Interviewer: The site on our target, Terminal repeat-encoded protein, is mostly strand, with greasy side chains lying among charged ones. A binder has to cover the former while giving the latter polar partners. We start from a nanobody, with both chains numbered sequentially.

Target: MKGLIIMCLKDLIEDYINQDKEIIITVTSTKVIIEADYDVICLPKSKIDIDDLKAYVYGFNRFNIEQIVLKGVE

Starting nanobody: QVQLQESGGGLVQAGGSLRLSCAASGRTDDLLHMGWFRQAPGKEREFVATINWYSGRIYYTDSVKGRFTISRDNAKNTVYLQMNSLKPDDTAVYYCAANEYIIGRVDDAENYDYWGQGTQVTVSS

The two are predicted to dock like this:
Amino acid sequence: MKGLIIMCLKDLIEDYINQDKEIIITVTSTKVIIEADYDVICLPKSKIDIDDLKAYVYGFNRFNIEQIVLKGVE
Amino acid sequence: QVQLQESGGGLVQAGGSLRLSCAASGRTDDLLHMGWFRQAPGKEREFVATINWYSGRIYYTDSVKGRFTISRDNAKNTVYLQMNSLKPDDTAVYYCAANEYIIGRVDDAENYDYWGQGTQVTVSS
């Protein structure tokens, strides 16, 4: 299940990048939040493979991701 | 689970100001957005402003930009709407709204799960 959700999130992030949107990704103690202008995706952290998401974001030179904010214990 | 209570509505002359408050109670530790919608008689509920509780990002509908300011007090689980330079077109019932999770637009009322009872704002000419 986490594998399908993370694949969908990666596809959405790519779509936002292709639309030239600025993306803010926040990971809290309970949530993963992806903001692109007025579009927001917020899912429980327990449903997301966080390590895969981090590797995807940090392992690529993502031109239109201006800020990755990791807010532990928030 | 979450209860929202608005206050601060009333009658004010055009050009005047009002400050609305919305206090959240119950299981408030997981709120994502808190904000304001309004509904004038015979019209659909319209987005006014919202704030993301984690990023602090603020969103306004165009017609209120520069006149309305949304702010928050995390210690009181409260959001405020400072409404300046009020116009008769701002007359509406103002509803506080909140969500915990979303897939969609922050200006879409369907993406908010918790709603207050509303507070009337009337702006006379």

How do they meet?

Designer: Every structure and binding effect I describe is computed, not measured. The binder's CDR3 pairs backbone to backbone with the target's Tyr38, Val40 and Cys42. CDR2 surrounds the target's Glu35, and CDR1 reaches its Lys31 and Ile33.

Interviewer: Each candidate changes the best design so far. Does Tyr54→Pro in CDR2 make the binder attach better?

Designer: No, it is predicted to attach about as before. Proline keeps tyrosine's contact with the target's Thr28 and Ile33 but misses Lys31, and the binder's Arg57 loses its salt bridge to Asp37. The large ring seems dispensable, though we keep the starting design.

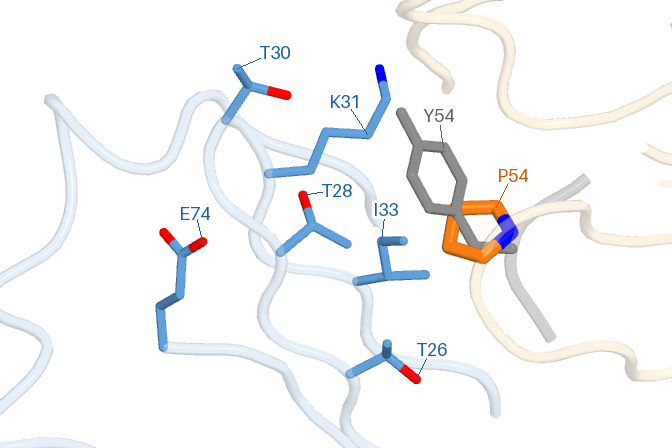
Tyr54→Pro, old side chain gray and new orange, with the target's Thr28, Lys31 and Ile33 in blue. Throughout, dashed lines are the polar contacts of just the one model drawn; the discussion ignores those that don't recur across predictions.

Interviewer: How do you rate Ser55→Asp in CDR2 with Gly104→Asp and Arg105→Tyr in CDR3?

Designer: It probably underperforms by a wide margin, and no reliable bound arrangement emerges. Ser55 was hydrogen-bonded to the target's Glu35, which could repel aspartate. Gly104 paired with Val40, where a side chain might not fit, and Arg105 lay against Tyr38. No single change can be blamed.

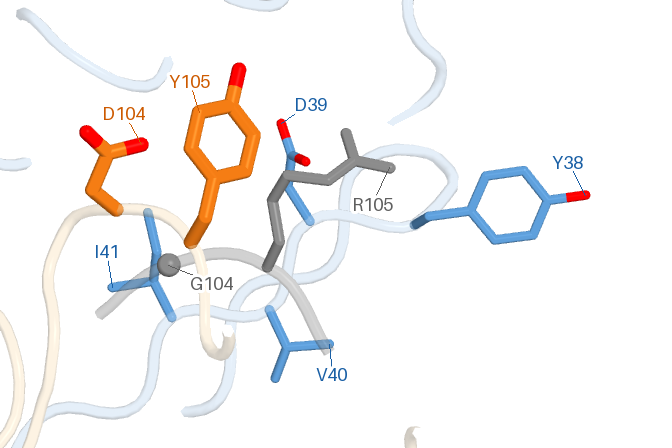
Gly104→Asp and Arg105→Tyr beside the target's Tyr38, Asp39 and Val40.

Interviewer: After Asp30→Val in CDR1, how well does it bind?

Designer: Probably about as well as before. Valine keeps the backbone hydrogen bond to the target's Lys31 but cannot make aspartate's salt bridge there or its hydrogen bond to Thr30. The binder's Tyr59 also loses its bond to Glu35. Perhaps water largely replaces those partners.

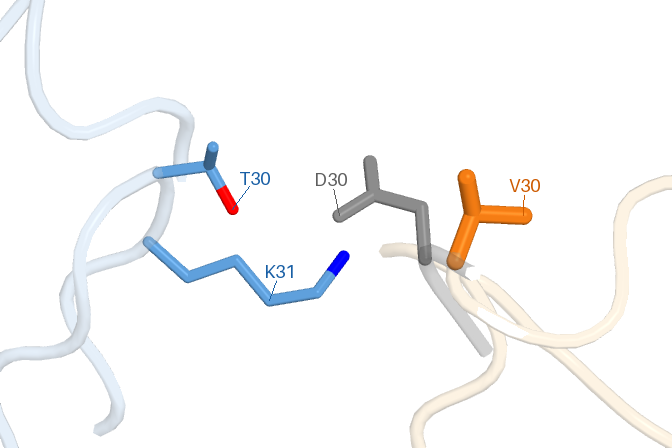
Asp30→Val near the target's Thr30 and Lys31.

Interviewer: Does Tyr101→Leu in CDR3 bind more tightly?

Designer: No, predicted binding is weaker. Leucine still meets the target's Cys42, Leu43 and Pro44 but loses Lys31, whose salt bridge to the binder's Asp30 also goes. A broad ring may be needed to support lysine's long hydrocarbon stem.

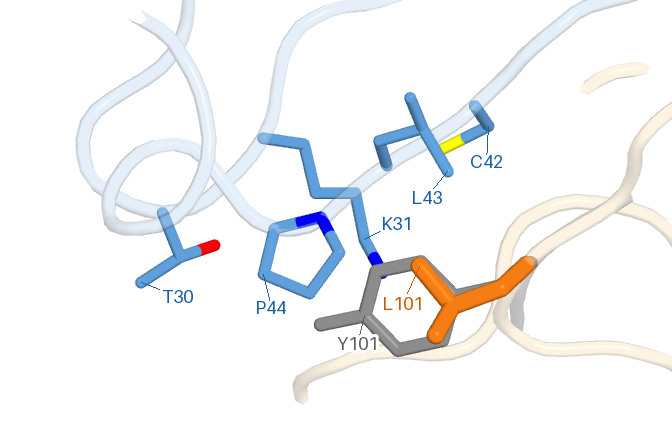
Tyr101→Leu among the target's Lys31, Cys42, Leu43 and Pro44.

Interviewer: If we make Asp30→Phe, Tyr54→Arg and Tyr101→His, do we lose affinity?

Designer: Yes, predicted affinity falls sharply, and the model cannot place the binder with confidence. All three original residues touched the target's Lys31. Together the changes remove a negative partner, introduce a positive charge and shrink a ring, which plausibly makes that lysine harder to accommodate.

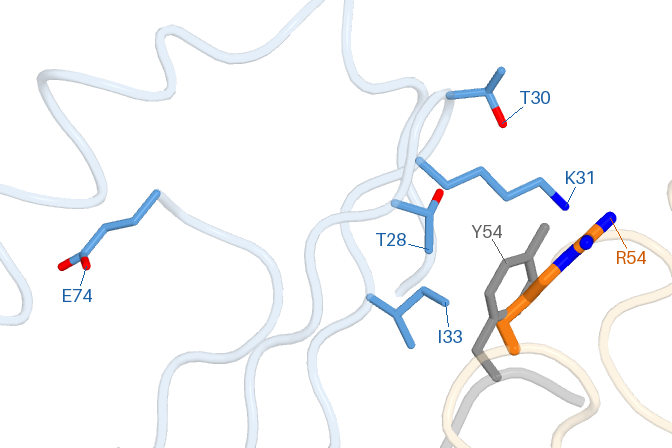
Tyr54→Arg near the target's Thr28, Lys31 and Ile33.

Interviewer: Which way does binding move with Leu32→Ser in CDR1, Tyr101→Ala and Gly104→Asn?

Designer: Steeply downward in the prediction, with no trustworthy complex. Leu32 covered the target's Ile33 and Cys42, and Tyr101 the adjoining patch, so much nonpolar surface is removed. Asparagine may also crowd the backbone pairing with Val40.

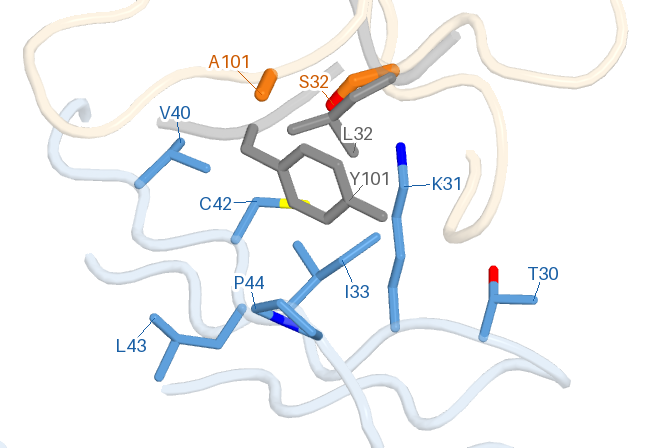
Tyr101→Ala and Leu32→Ser by the target's Ile33, Cys42 and Pro44.

Interviewer: Does Ile103→Leu in CDR3 help it attach?

Designer: No, it is expected to attach less well. Leucine keeps the contact with the target's Leu43 and adds Ile41, so the contacts don't explain the loss. Isoleucine, which branches close to the backbone, may better suit this strand-like stretch.

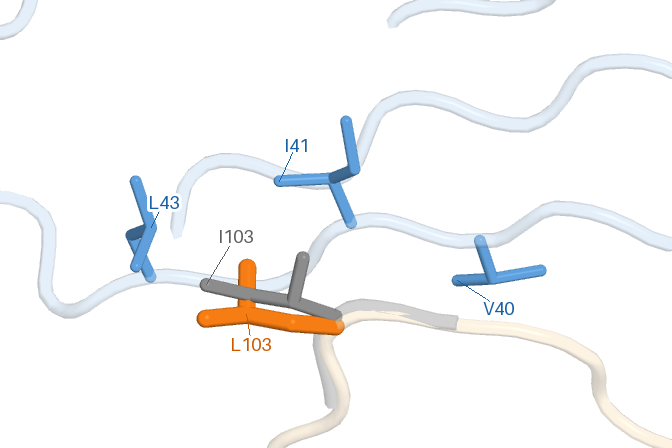
Ile103→Leu beside the target's Ile41 and Leu43.

Interviewer: How do Ser55→Phe, Arg57→Thr and Tyr59→Met, all in CDR2, compare with the best design so far?

Designer: They probably underperform it greatly. The hydrogen bonds from Ser55 and Tyr59 to the target's Glu35 vanish, as do the salt bridges to Asp37 and, farther off, Lys31. Phenylalanine meets Thr26, threonine only grazes Glu35, and methionine rests against Asp37 and Tyr38. Nonpolar contact seems a poor substitute around acidic groups.

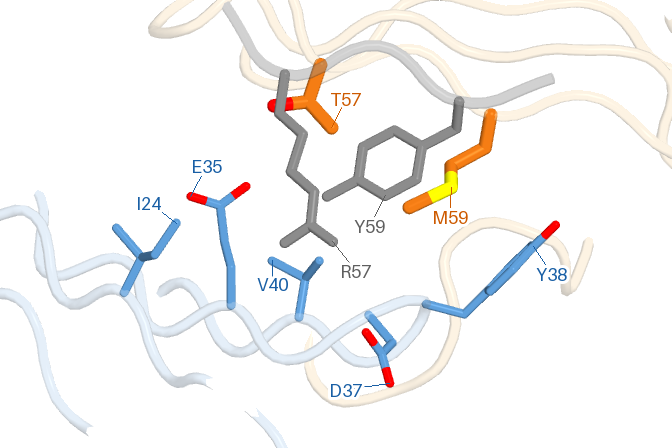
Tyr59→Met and Arg57→Thr near the target's Glu35, Asp37 and Tyr38.

Interviewer: How well does it bind after Tyr59→Asp and Tyr101→Ile?

Designer: Probably far less well, and its position becomes uncertain. Tyr59 offered a hydroxyl to the target's Glu35 and a ring to Tyr38, whereas aspartate brings a like charge toward Glu35. Position 101 also loses its ring over the Lys31 patch. Either could contribute.

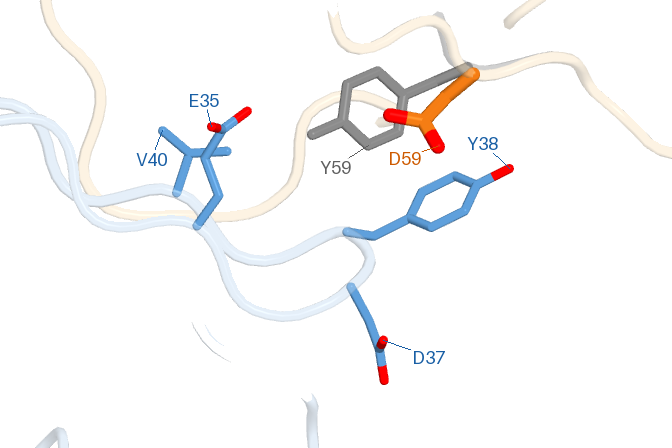
Tyr59→Asp near the target's Glu35, Asp37 and Tyr38.

Interviewer: Does Tyr54→Pro with Tyr101→Trp bind more tightly?

Designer: Yes, it is predicted to bind more tightly, and both changes carry forward. Tryptophan spans the same target residues as tyrosine: Lys31, Cys42, Leu43 and Pro44. The binder's Leu32 now touches Lys31, while Arg57 trades its Asp37 salt bridge for contact with Glu35. Since proline alone made little difference, the larger ring probably brings the gain, at least alongside proline.

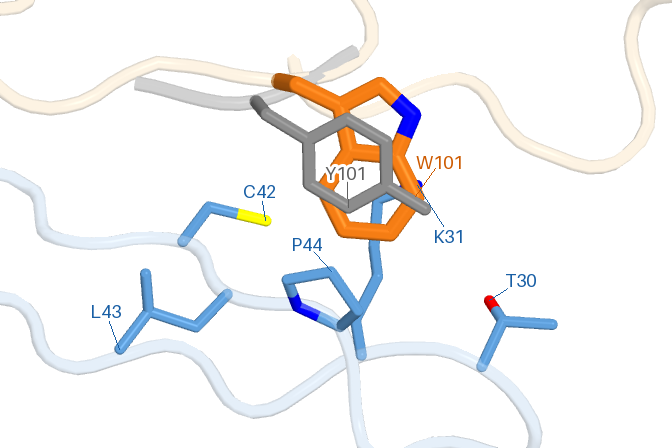
Tyr101→Trp against the target's Lys31, Cys42, Leu43 and Pro44.

Interviewer: Does Ile58→Leu in CDR2 cost affinity?

Designer: No, predicted affinity is kept. Neither residue stays in contact with the target, which fits a neutral swap. We retain isoleucine.

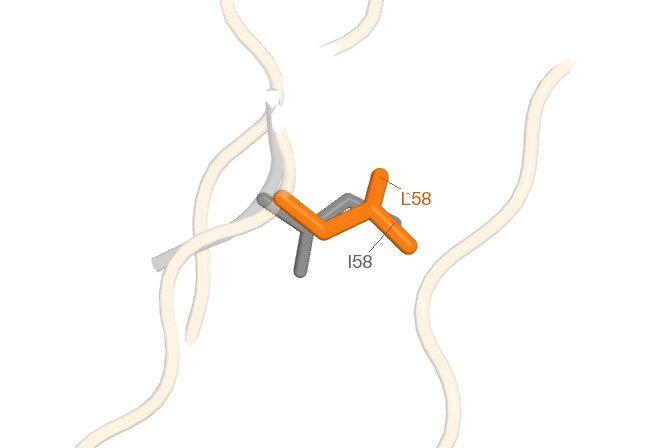
Ile58→Leu, with no target residue close enough to draw.

Interviewer: In which direction do Ile102→Phe and Ile103→Phe in CDR3 take binding?

Designer: Downward: modelled binding deteriorates. Position 102 still touches the target's Val40 and pairs with Cys42, and 103 keeps the Ile41 contact it has in this design. Unchanged partners leave the loss unexplained, though compact, branched side chains may fit better here.

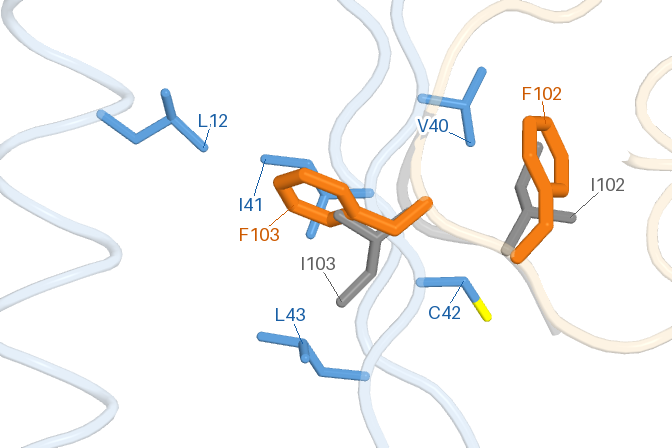
Ile102→Phe and Ile103→Phe along the target's Val40, Ile41 and Cys42.

Interviewer: Does it attach better after Leu32→Gly and Arg57→Glu?

Designer: No, it is predicted to attach far less well. Glycine leaves the target's Ile33 and only brushes Lys31 and Cys42. Glutamate puts negative charge beside the target's Glu35, which loses its hydrogen bond from the binder's Asn52. Lost cover and repulsion probably outweigh some new neighboring contacts.

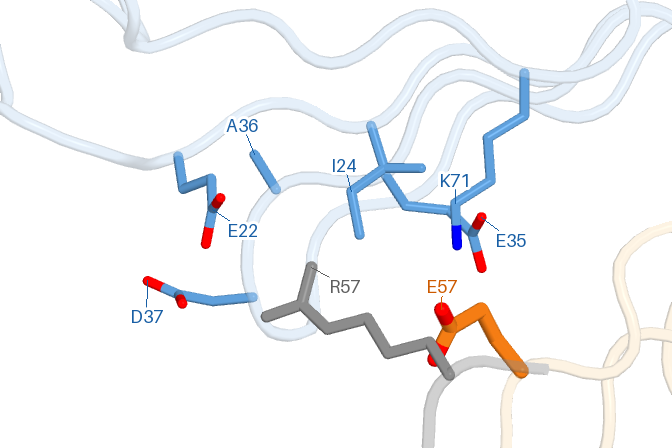
Arg57→Glu near the target's Ile24, Glu35 and Asp37.

Interviewer: What is your assessment of Trp101→Phe with Val106→Thr in CDR3?

Designer: It probably falls well short of the best design so far. The smaller ring misses the target's Leu43, and the binder's Leu32 loses Lys31. Threonine keeps the backbone bond to Tyr38 but loses valine's snug contact with it. Both changes reduce nonpolar contact, and their shares cannot be separated.

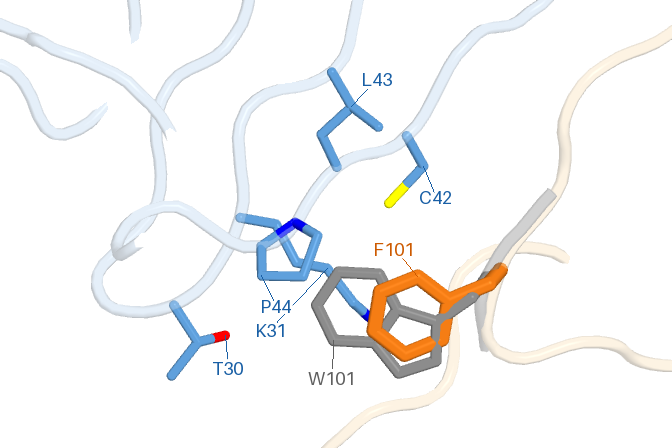
Trp101→Phe by the target's Lys31, Cys42, Leu43 and Pro44.

Interviewer: And how well does it bind with Leu32→Tyr, Asn52→Tyr in CDR2 and Arg57→Ala?

Designer: Probably much less well, with no dependable placement. Bulky rings may crowd the spots where Leu32 met the target's Ile33 and Cys42 and where Asn52 bonded to Glu35. Alanine also lacks arginine's reach toward Ile24 and Asp37.

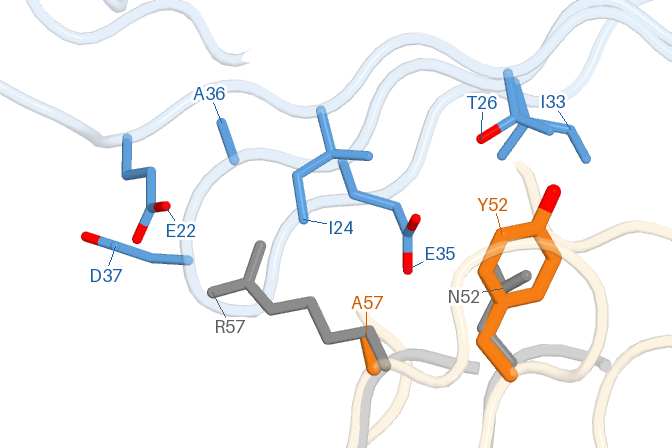
Asn52→Tyr and Arg57→Ala, laid onto the earlier design's pose, near the target's Ile33, Glu35 and Asp37.

Interviewer: Is binding tighter with Leu32→Val, Arg57→Ser and, in CDR3, Asp108→Glu?

Designer: Yes, it is predicted to be tighter, and all three carry forward. Valine keeps leucine's contacts with the target's Lys31, Ile33 and Cys42. Serine replaces arginine's contacts with Ile24, Glu35 and Asp37 by a hydrogen bond to Glu35. Position 108 has no lasting target contact either way. The new bond is a plausible cause, but no candidate isolates it.

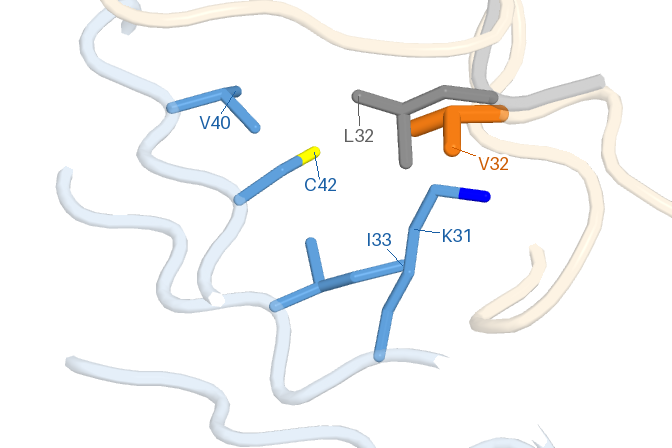
Leu32→Val beside the target's Lys31, Ile33 and Cys42.

Interviewer: Do we lose affinity with Trp53→Leu in CDR2?

Designer: No, we are predicted to gain it, so leucine stays. Neither side chain consistently touches the target, so contacts offer no explanation. An indirect effect on the loop's shape is possible.

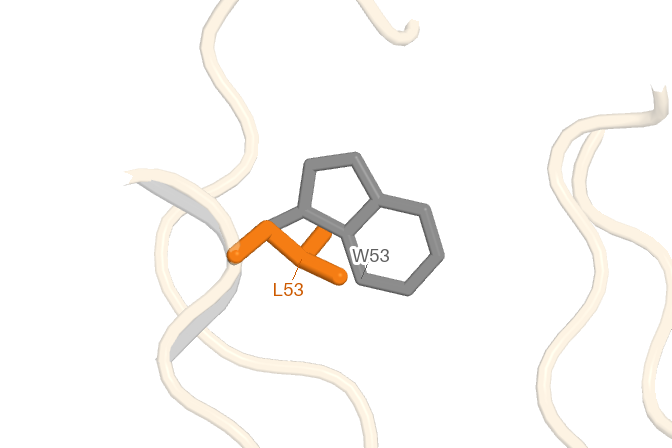
Trp53→Leu, with no target residue near enough to show.

Interviewer: Which design comes out best overall?

Designer: That last one, carrying Leu32→Val, Trp53→Leu, Tyr54→Pro, Arg57→Ser, Tyr101→Trp and Asp108→Glu. It is predicted to bind far better than the start, with a confidently modelled interface.

Final nanobody: QVQLQESGGGLVQAGGSLRLSCAASGRTDDLVHMGWFRQAPGKEREFVATINLPSGSIYYTDSVKGRFTISRDNAKNTVYLQMNSLKPDDTAVYYCAANEWIIGRVDEAENYDYWGQGTQVTVSS

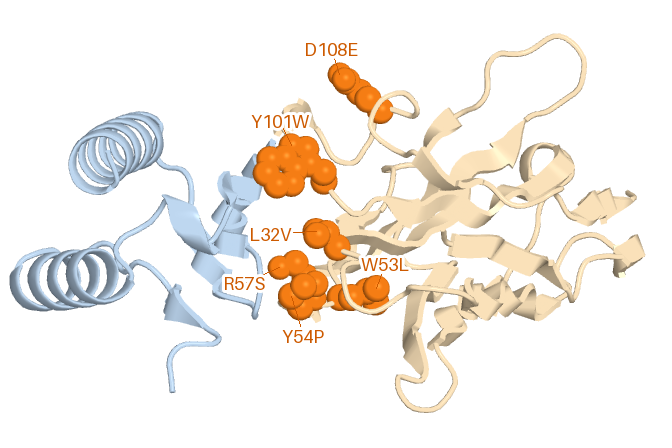
The final complex, target pale blue and binder pale orange, with side chains that differ from the start as orange spheres.

Interviewer: So what does this target want from a binder?

Designer: The predictions favor CDR3 backbone pairing with the target's Tyr38, Val40 and Cys42, keeping the binder's isoleucines at 102 and 103, glycine at 104 and valine at 106. They favor a broad ring at binder position 101, tryptophan above all, over the target's Lys31, Cys42, Leu43 and Pro44, with a compact nonpolar residue at 32 against Ile33. Around the target's Glu35, they favor neutral hydrogen-bond donors: the binder's Asn52, Ser55, Ser57 and Tyr59. Binder positions 30, 54 and 58 look more tolerant.

They disfavor shrinking 101 or putting leucine at 103. With less certainty, since these changes came in groups, they also argue against acidic or bulky nonpolar replacements near Glu35, a side chain at 104, and either tiny or aromatic residues at 32.